# Stepwise changes to a minibinder against a bacterial monooxygenase

The target was a bacterial antibiotic biosynthesis monooxygenase.

Target sequence: MQALVVEFLIHAPHVSAFEAAIIDNARASREREPGCRQFDVCRDPAAPRRFFLYELYDDEPAVQAHLQSAHFLQMNALTAGWVEKKTVWRYVRVAPG

Starting binder: MDEERRREAARKYLGAVLSSFVEHGQLDVSEEEFDEALDEMADLAEEADPELATAEGLMRALRDPDSPKAQKVFEIAREVVRKRLLQ

All structures and effects described here were computed predictions, not measurements.

## Step 1: Ser20Leu and Phe21Tyr

Two neighbors in binder helix 1 were replaced, one gaining hydrophobic bulk and the other a hydroxyl. Neither had assignable partners, because the starting design could not be placed reliably on the target.

The pair scored below the starting design, which remained the incumbent. The variant's placement was also uncertain, so contacts could not explain the loss.

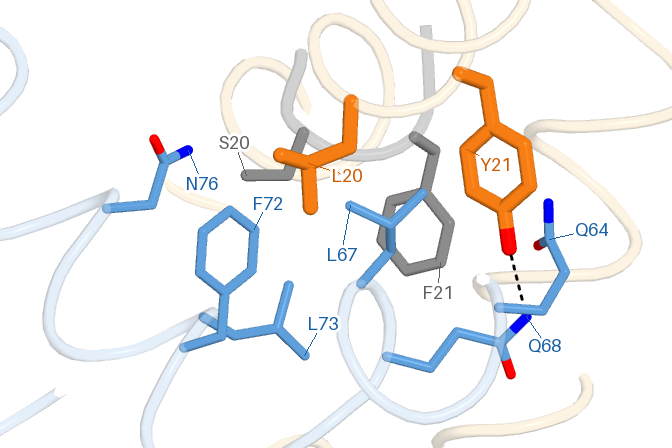
Ser20Leu and Phe21Tyr, with old side chains in gray, new ones in orange, and target residues including Leu67, Phe72 and Leu73 in blue. These views use one predicted model apiece and draw its polar contacts as dashes; the text counts only contacts that most of the models share.

## Step 2: Asp66Tyr

An aspartate in a binder loop, likewise without dependable target contacts, became tyrosine.

Computed binding went up, and this variant became the incumbent. The complex now had a credible arrangement, with Tyr66 lying against target Arg32 and Ala70 and hydrogen bonding to target His71. Tyrosine offers a broad ring with a polar tip, which probably suited this partly polar patch and anchored the loop.

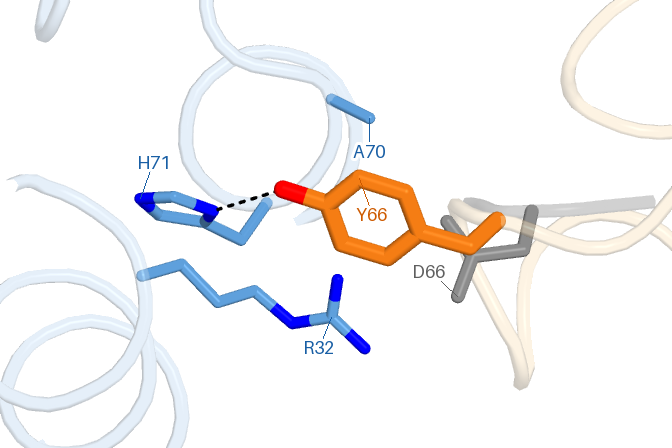
Asp66Tyr with target Arg32, Ala70 and His71.

## Step 3: Leu62Ile

Leu62, in binder helix 3, made a backbone hydrogen bond to target Gln74. It was exchanged for its isomer, isoleucine.

The replacement was predicted to be tolerated, with essentially no change, and the incumbent stayed. The hydrogen bond persisted, presumably because a backbone interaction depends little on where the side chain branches.

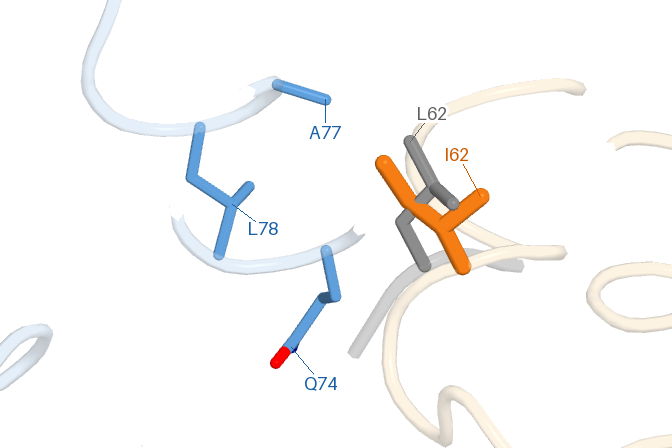
Leu62Ile with target Gln74, Ala77 and Leu78.

## Step 4: Val17Ile and Leu62Ile

Leu62Ile was tried again, together with Val17Ile in binder helix 1. Val17 only grazed target Ala77, while Leu62 had its backbone bond to target Gln74.

The result was a predicted gain, and both replacements were carried forward. Ile17 rested more fully against Ala77 and Ile62 kept the backbone bond, although binder Ala16 lost its contact with Ala77. Since Leu62Ile alone had been neutral, the likely source was the extra carbon at position 17 filling space beside the small alanine. Cooperation between the two replacements could not be excluded.

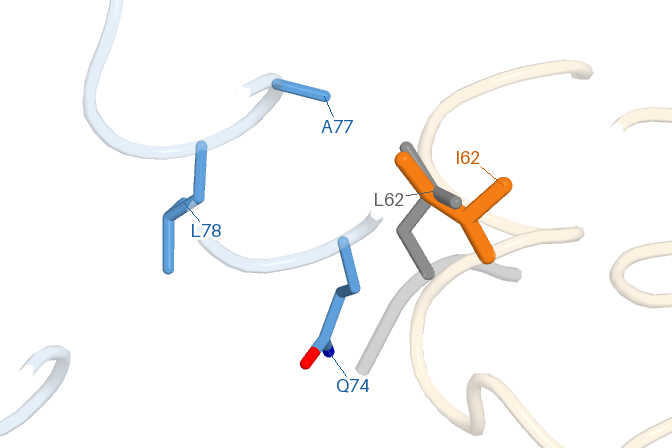
The Leu62Ile replacement of this pair, with target Gln74, Ala77 and Leu78.

## Step 5: Gln26Leu

Gln26, in the binder loop after helix 1, had no consistent partner on the target. It was changed to leucine.

This variant scored far above the incumbent and took its place. Leu26 settled against target Gln64 and Leu67. Further back along helix 1, binder Lys12, Tyr13 and Ala16 all gained contact with target Ala80, while binder Ser20 lost a hydrogen bond to target Asn76. A nonpolar side chain probably gave the loop a hydrophobic foothold and helped seat the whole helix.

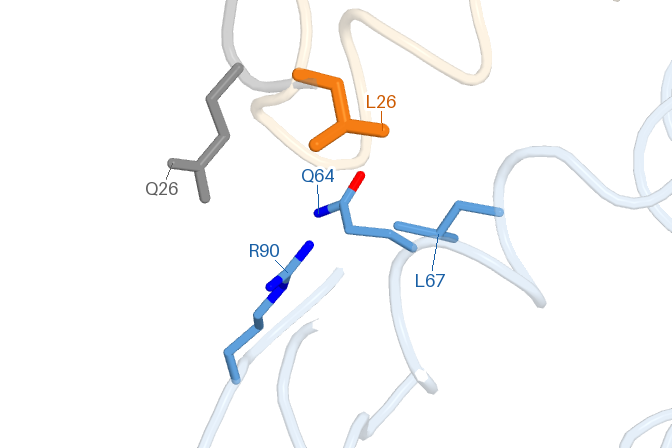
Gln26Leu with target Gln64, Leu67 and Arg90.

## Step 6: Tyr13Met

In binder helix 1, Tyr13 lay across target Ala77 and Ala80. Methionine replaced its ring with a flexible chain.

The calculation strongly disfavored the change, and tyrosine was retained. Met13 merely brushed Ala77. Binder Lys12 lost contact with target Ala80, and binder His24 lost its packing against target Lys86. Gains elsewhere, such as binder Ile62 meeting target Leu78, did not compensate. Alanines leave a helix surface fairly flat, and a broad ring probably covered it better than a slim chain could.

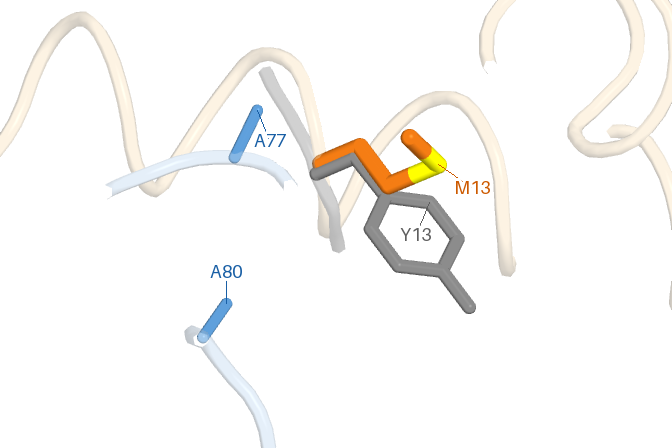
Tyr13Met with target Ala77 and Ala80.

## Step 7: Phe21Tyr and Arg63Thr

This step combined replacements in binder helices 1 and 3. Phe21 sat against target Leu73, and Arg63 made a backbone hydrogen bond to target Gln74.

Computed binding went down sharply, so neither was kept. Thr63 preserved the backbone bond, but Tyr21 made only glancing contact with target Leu67, Gln68 and Leu73. Binder His24 also lost both its hydrogen bond and its packing with target Lys86. The added hydroxyl may have been hard to accommodate near the leucines, although removing the arginine could also have contributed.

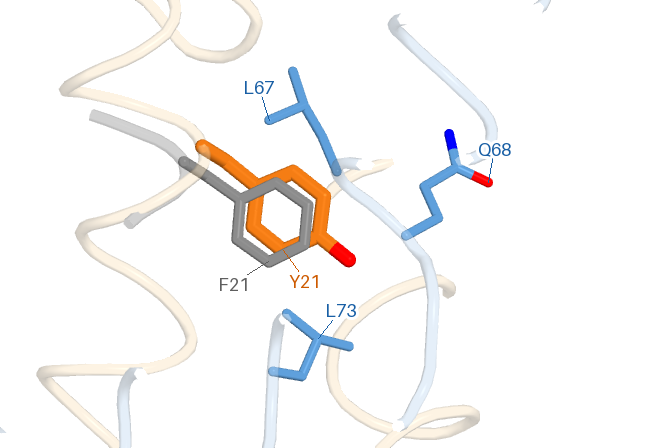
Phe21Tyr with target Leu67, Gln68 and Leu73.

## Step 8: Ile62Tyr and Phe74Ile

A ring was added in binder helix 3 and another removed from helix 4. Ile62 had bonded through its backbone to target Gln74, and binder Phe74 had nestled among target Ala70, Leu73 and Gln74.

The pair brought a large predicted loss and was dropped. The binder could no longer be positioned with confidence. Crowding at position 62 or lost aromatic packing at position 74 could have been responsible, but this step did not separate them.

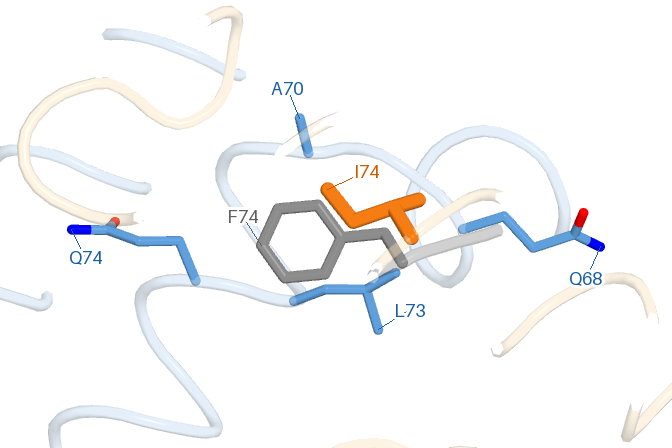
Binder Phe74Ile with target Gln68, Ala70, Leu73 and Gln74.

## Step 9: Glu23Trp

Glu23, in binder helix 1, formed a salt bridge with target Lys86. It became tryptophan, which is bulky and uncharged.

The variant scored below the incumbent and was set aside. Trp23 spread over target Lys86, Thr87 and Val88, but the salt bridge was gone, as was the packing of binder His24 against Lys86. Pairing with the lysine's charge was apparently worth more than covering extra surface on this strand.

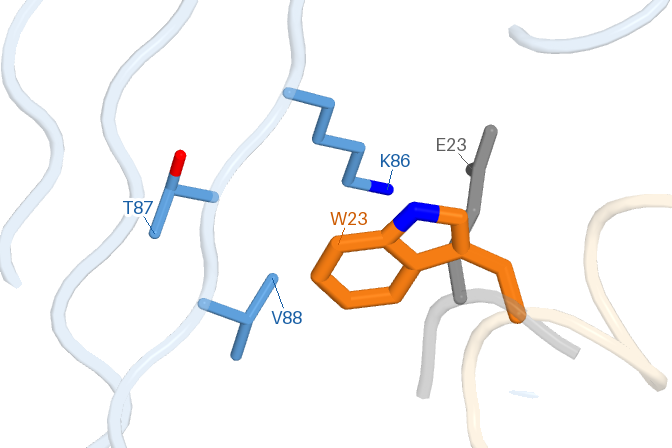
Glu23Trp with target Lys86, Thr87 and Val88.

## Step 10: Ile17Thr

In the incumbent, Ile17 of helix 1 contacted target Leu73 and Ala77. Threonine kept the branched shape in a smaller, more polar side chain.

This was predicted to be severely damaging, and isoleucine stayed. The binder shifted on the target, with Thr17 now hydrogen bonding to the backbone of target Leu67 and touching target Gln68. Binder Tyr13 and Ala16 both left target Ala80. The nonpolar contact at position 17 had probably helped hold helix 1 in register, and a hydrogen bond in a different pose was a poor substitute.

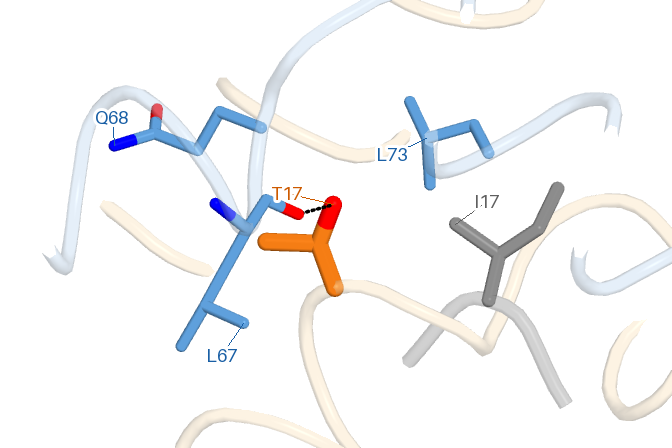
Ile17Thr, with the old binder overlaid on the new pose, beside target Leu67, Gln68 and Leu73.

## Step 11: Phe74Met

Binder Phe74, the helix 4 residue contacting target Ala70, Leu73 and Gln74, was now changed on its own, to methionine.

Computed binding fell steeply, leaving the incumbent in place. No reliable arrangement of the complex remained. Because methionine is also hydrophobic, the result suggested that this site needed the flat, rigid shape of the ring. It also made Phe74Ile a plausible contributor to the loss in step 8.

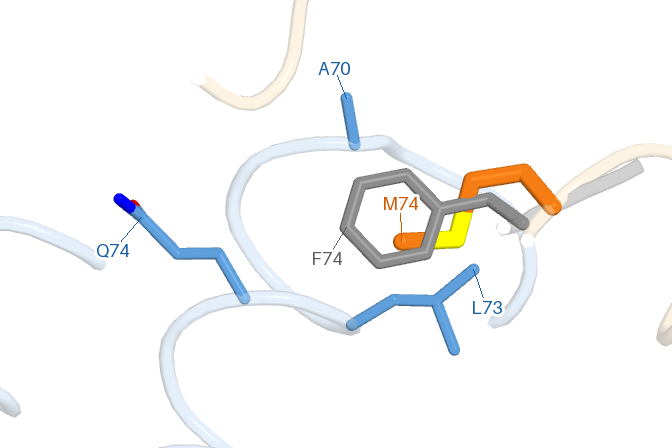
Binder Phe74Met with target Ala70, Leu73 and Gln74.

## Step 12: Pro65Gly

Pro65, next to Tyr66 in the binder loop, fitted against target Ala70, His71 and Gln74. It was replaced with glycine.

The variant scored far below the incumbent and was discarded. Gly65 only skimmed Ala70 and Gln74, and the effects reached helix 1, where binder Ile17 lost contact with target Leu73. Proline supplies a nonpolar surface and restricts the backbone, so glycine probably cost both direct packing and a preorganized loop.

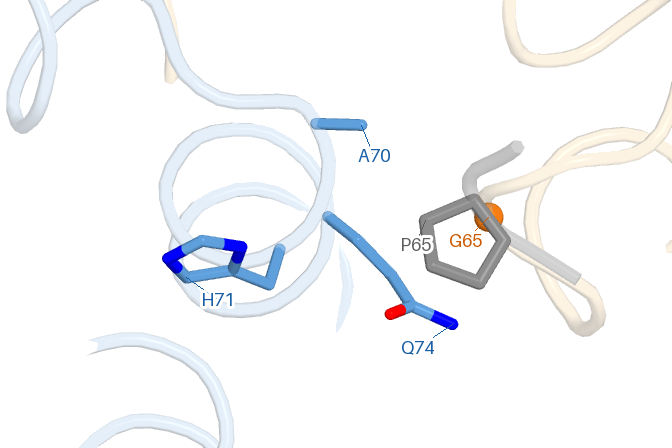
Pro65Gly with target Ala70, His71 and Gln74.

## Step 13: His24Glu

Glutamate was substituted for His24 in binder helix 1. The histidine was tucked among target Leu67, Phe72, Lys86 and Val88, and hydrogen bonded to Lys86.

A large predicted loss followed, so histidine was kept. Glu24 formed a salt bridge with target Arg90 but retained only Leu67 among the former partners. Binder Ser20 lost contact with target Phe72, and binder Leu26 with target Leu67. This largely hydrophobic site seemed to prefer a ring capable of hydrogen bonding over a carboxylate, even with a positive partner nearby.

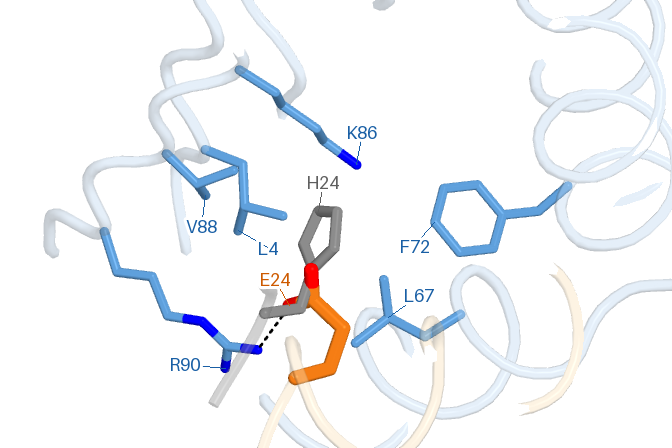
His24Glu with target Leu4, Leu67, Phe72, Lys86, Val88 and Arg90.

## Step 14: Ile17Trp

Binder Ile17, resting against target Leu73 and Ala77, was enlarged to tryptophan.

The replacement was heavily disfavored by the calculation and was not adopted. Trp17 touched Leu73 but no longer Ala77, and binder Phe21 moved from target Leu73 to Leu67. The indole was probably too large and displaced its neighbor. Taken with valine and threonine, this pointed to a narrow preference for a nonpolar side chain of about isoleucine's size.

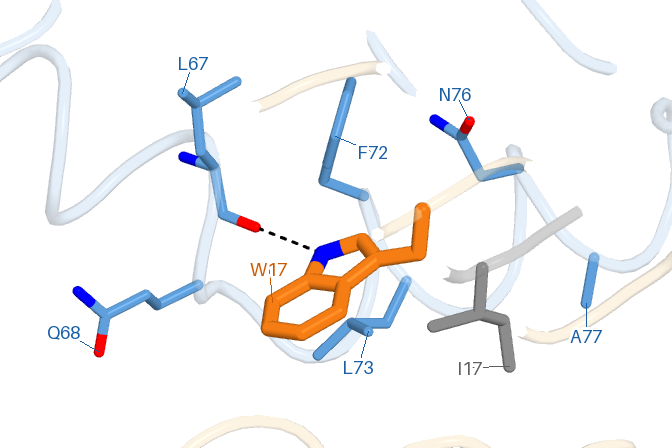
Ile17Trp with target residues including Leu67, Leu73 and Ala77.

## Step 15: Glu23Asp

Binder Glu23, the salt bridge partner of target Lys86, was shortened by one methylene while keeping its charge.

The change was predicted to be advantageous, and the variant became the incumbent. Asp23 kept the salt bridge and also lay snugly against Lys86, while binder His24 gained contact with target Leu4. The shorter acid may have let helix 1 approach the target's strands more closely, preserving the charge pairing that tryptophan had removed.

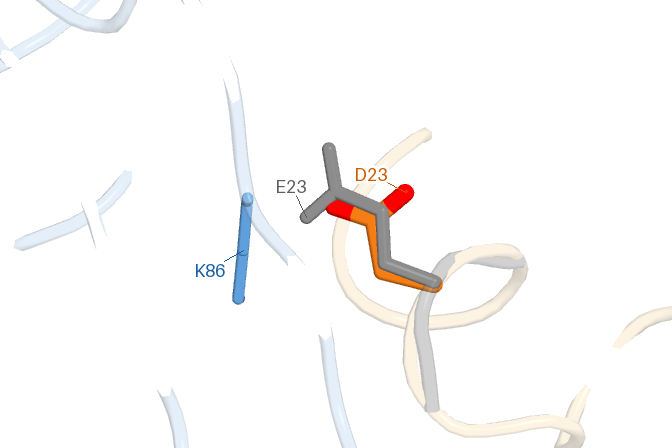
Glu23Asp with target Lys86.

## Step 16: Phe21Leu

Phe21 in binder helix 1, still in contact with target Leu73, was changed to the smaller, aliphatic leucine.

Computed binding dropped by a wide margin, and the incumbent stood. Leu21 touched target Gln68 and Leu73, but binder Asp23 lost its salt bridge and packing with target Lys86, and binder Ala16 parted from target Ala80. The phenyl ring may have propped helix 1 at an angle that allowed these other contacts, which would also fit the disturbance seen in the Tyr21 variant of step 7.

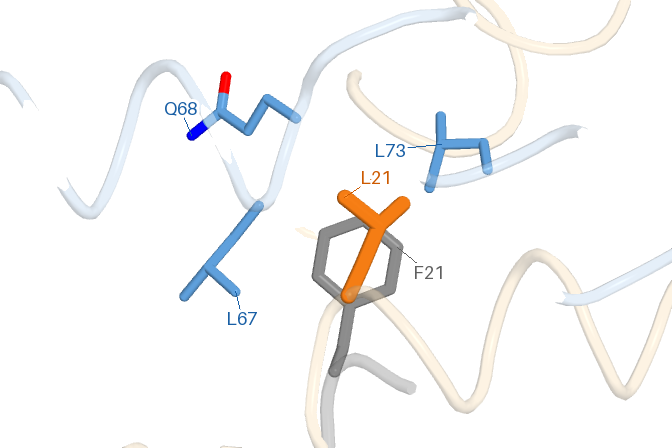
Phe21Leu with target Leu67, Gln68 and Leu73.

## The final design and what the predictions favored

The best design was the incumbent from step 15, carrying Val17Ile, Glu23Asp, Gln26Leu, Leu62Ile and Asp66Tyr. It scored far above the start and had a confidently predicted interface.

Final binder: MDEERRREAARKYLGAILSSFVDHGLLDVSEEEFDEALDEMADLAEEADPELATAEGLMRAIRDPYSPKAQKVFEIAREVVRKRLLQ

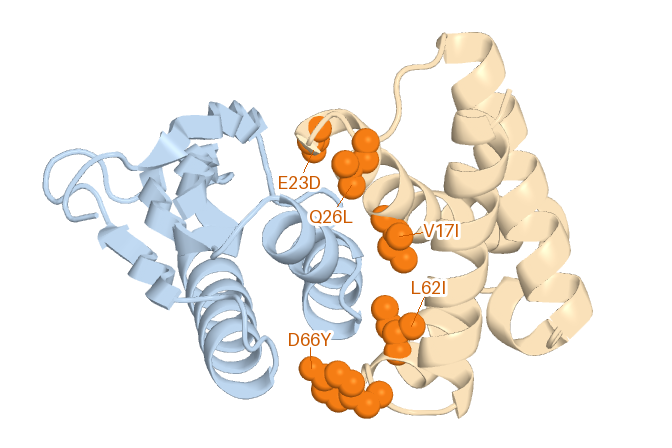
The final complex, with the target in pale blue, the binder in pale orange, and side chains that differ from the start as orange spheres.

The predictions favored closely fitted, mostly nonpolar side chains along the target's largely helical stretch from Gln64 to Ala80. On the binder, that meant a ring at position 13, isoleucine at 17, phenylalanine at 21 and 74, and leucine at 26. In the loop after helix 3, they favored a rigid proline at 65 and a tyrosine at 66 that could hydrogen bond to target Arg32 and His71. Binder positions 62 and 63 held target Gln74 through backbone bonds. Toward the target's strands, the preference was for a short acid at 23 to pair with target Lys86, and histidine at 24 to fill the adjacent site.

The changes to avoid, by these calculations, were trading interface rings for flexible or smaller side chains, making position 17 polar or oversized, putting an acid at 24, and giving up the charge at 23 for bulk. A new hydrogen bond or salt bridge did not rescue predicted binding when the surrounding packing was lost.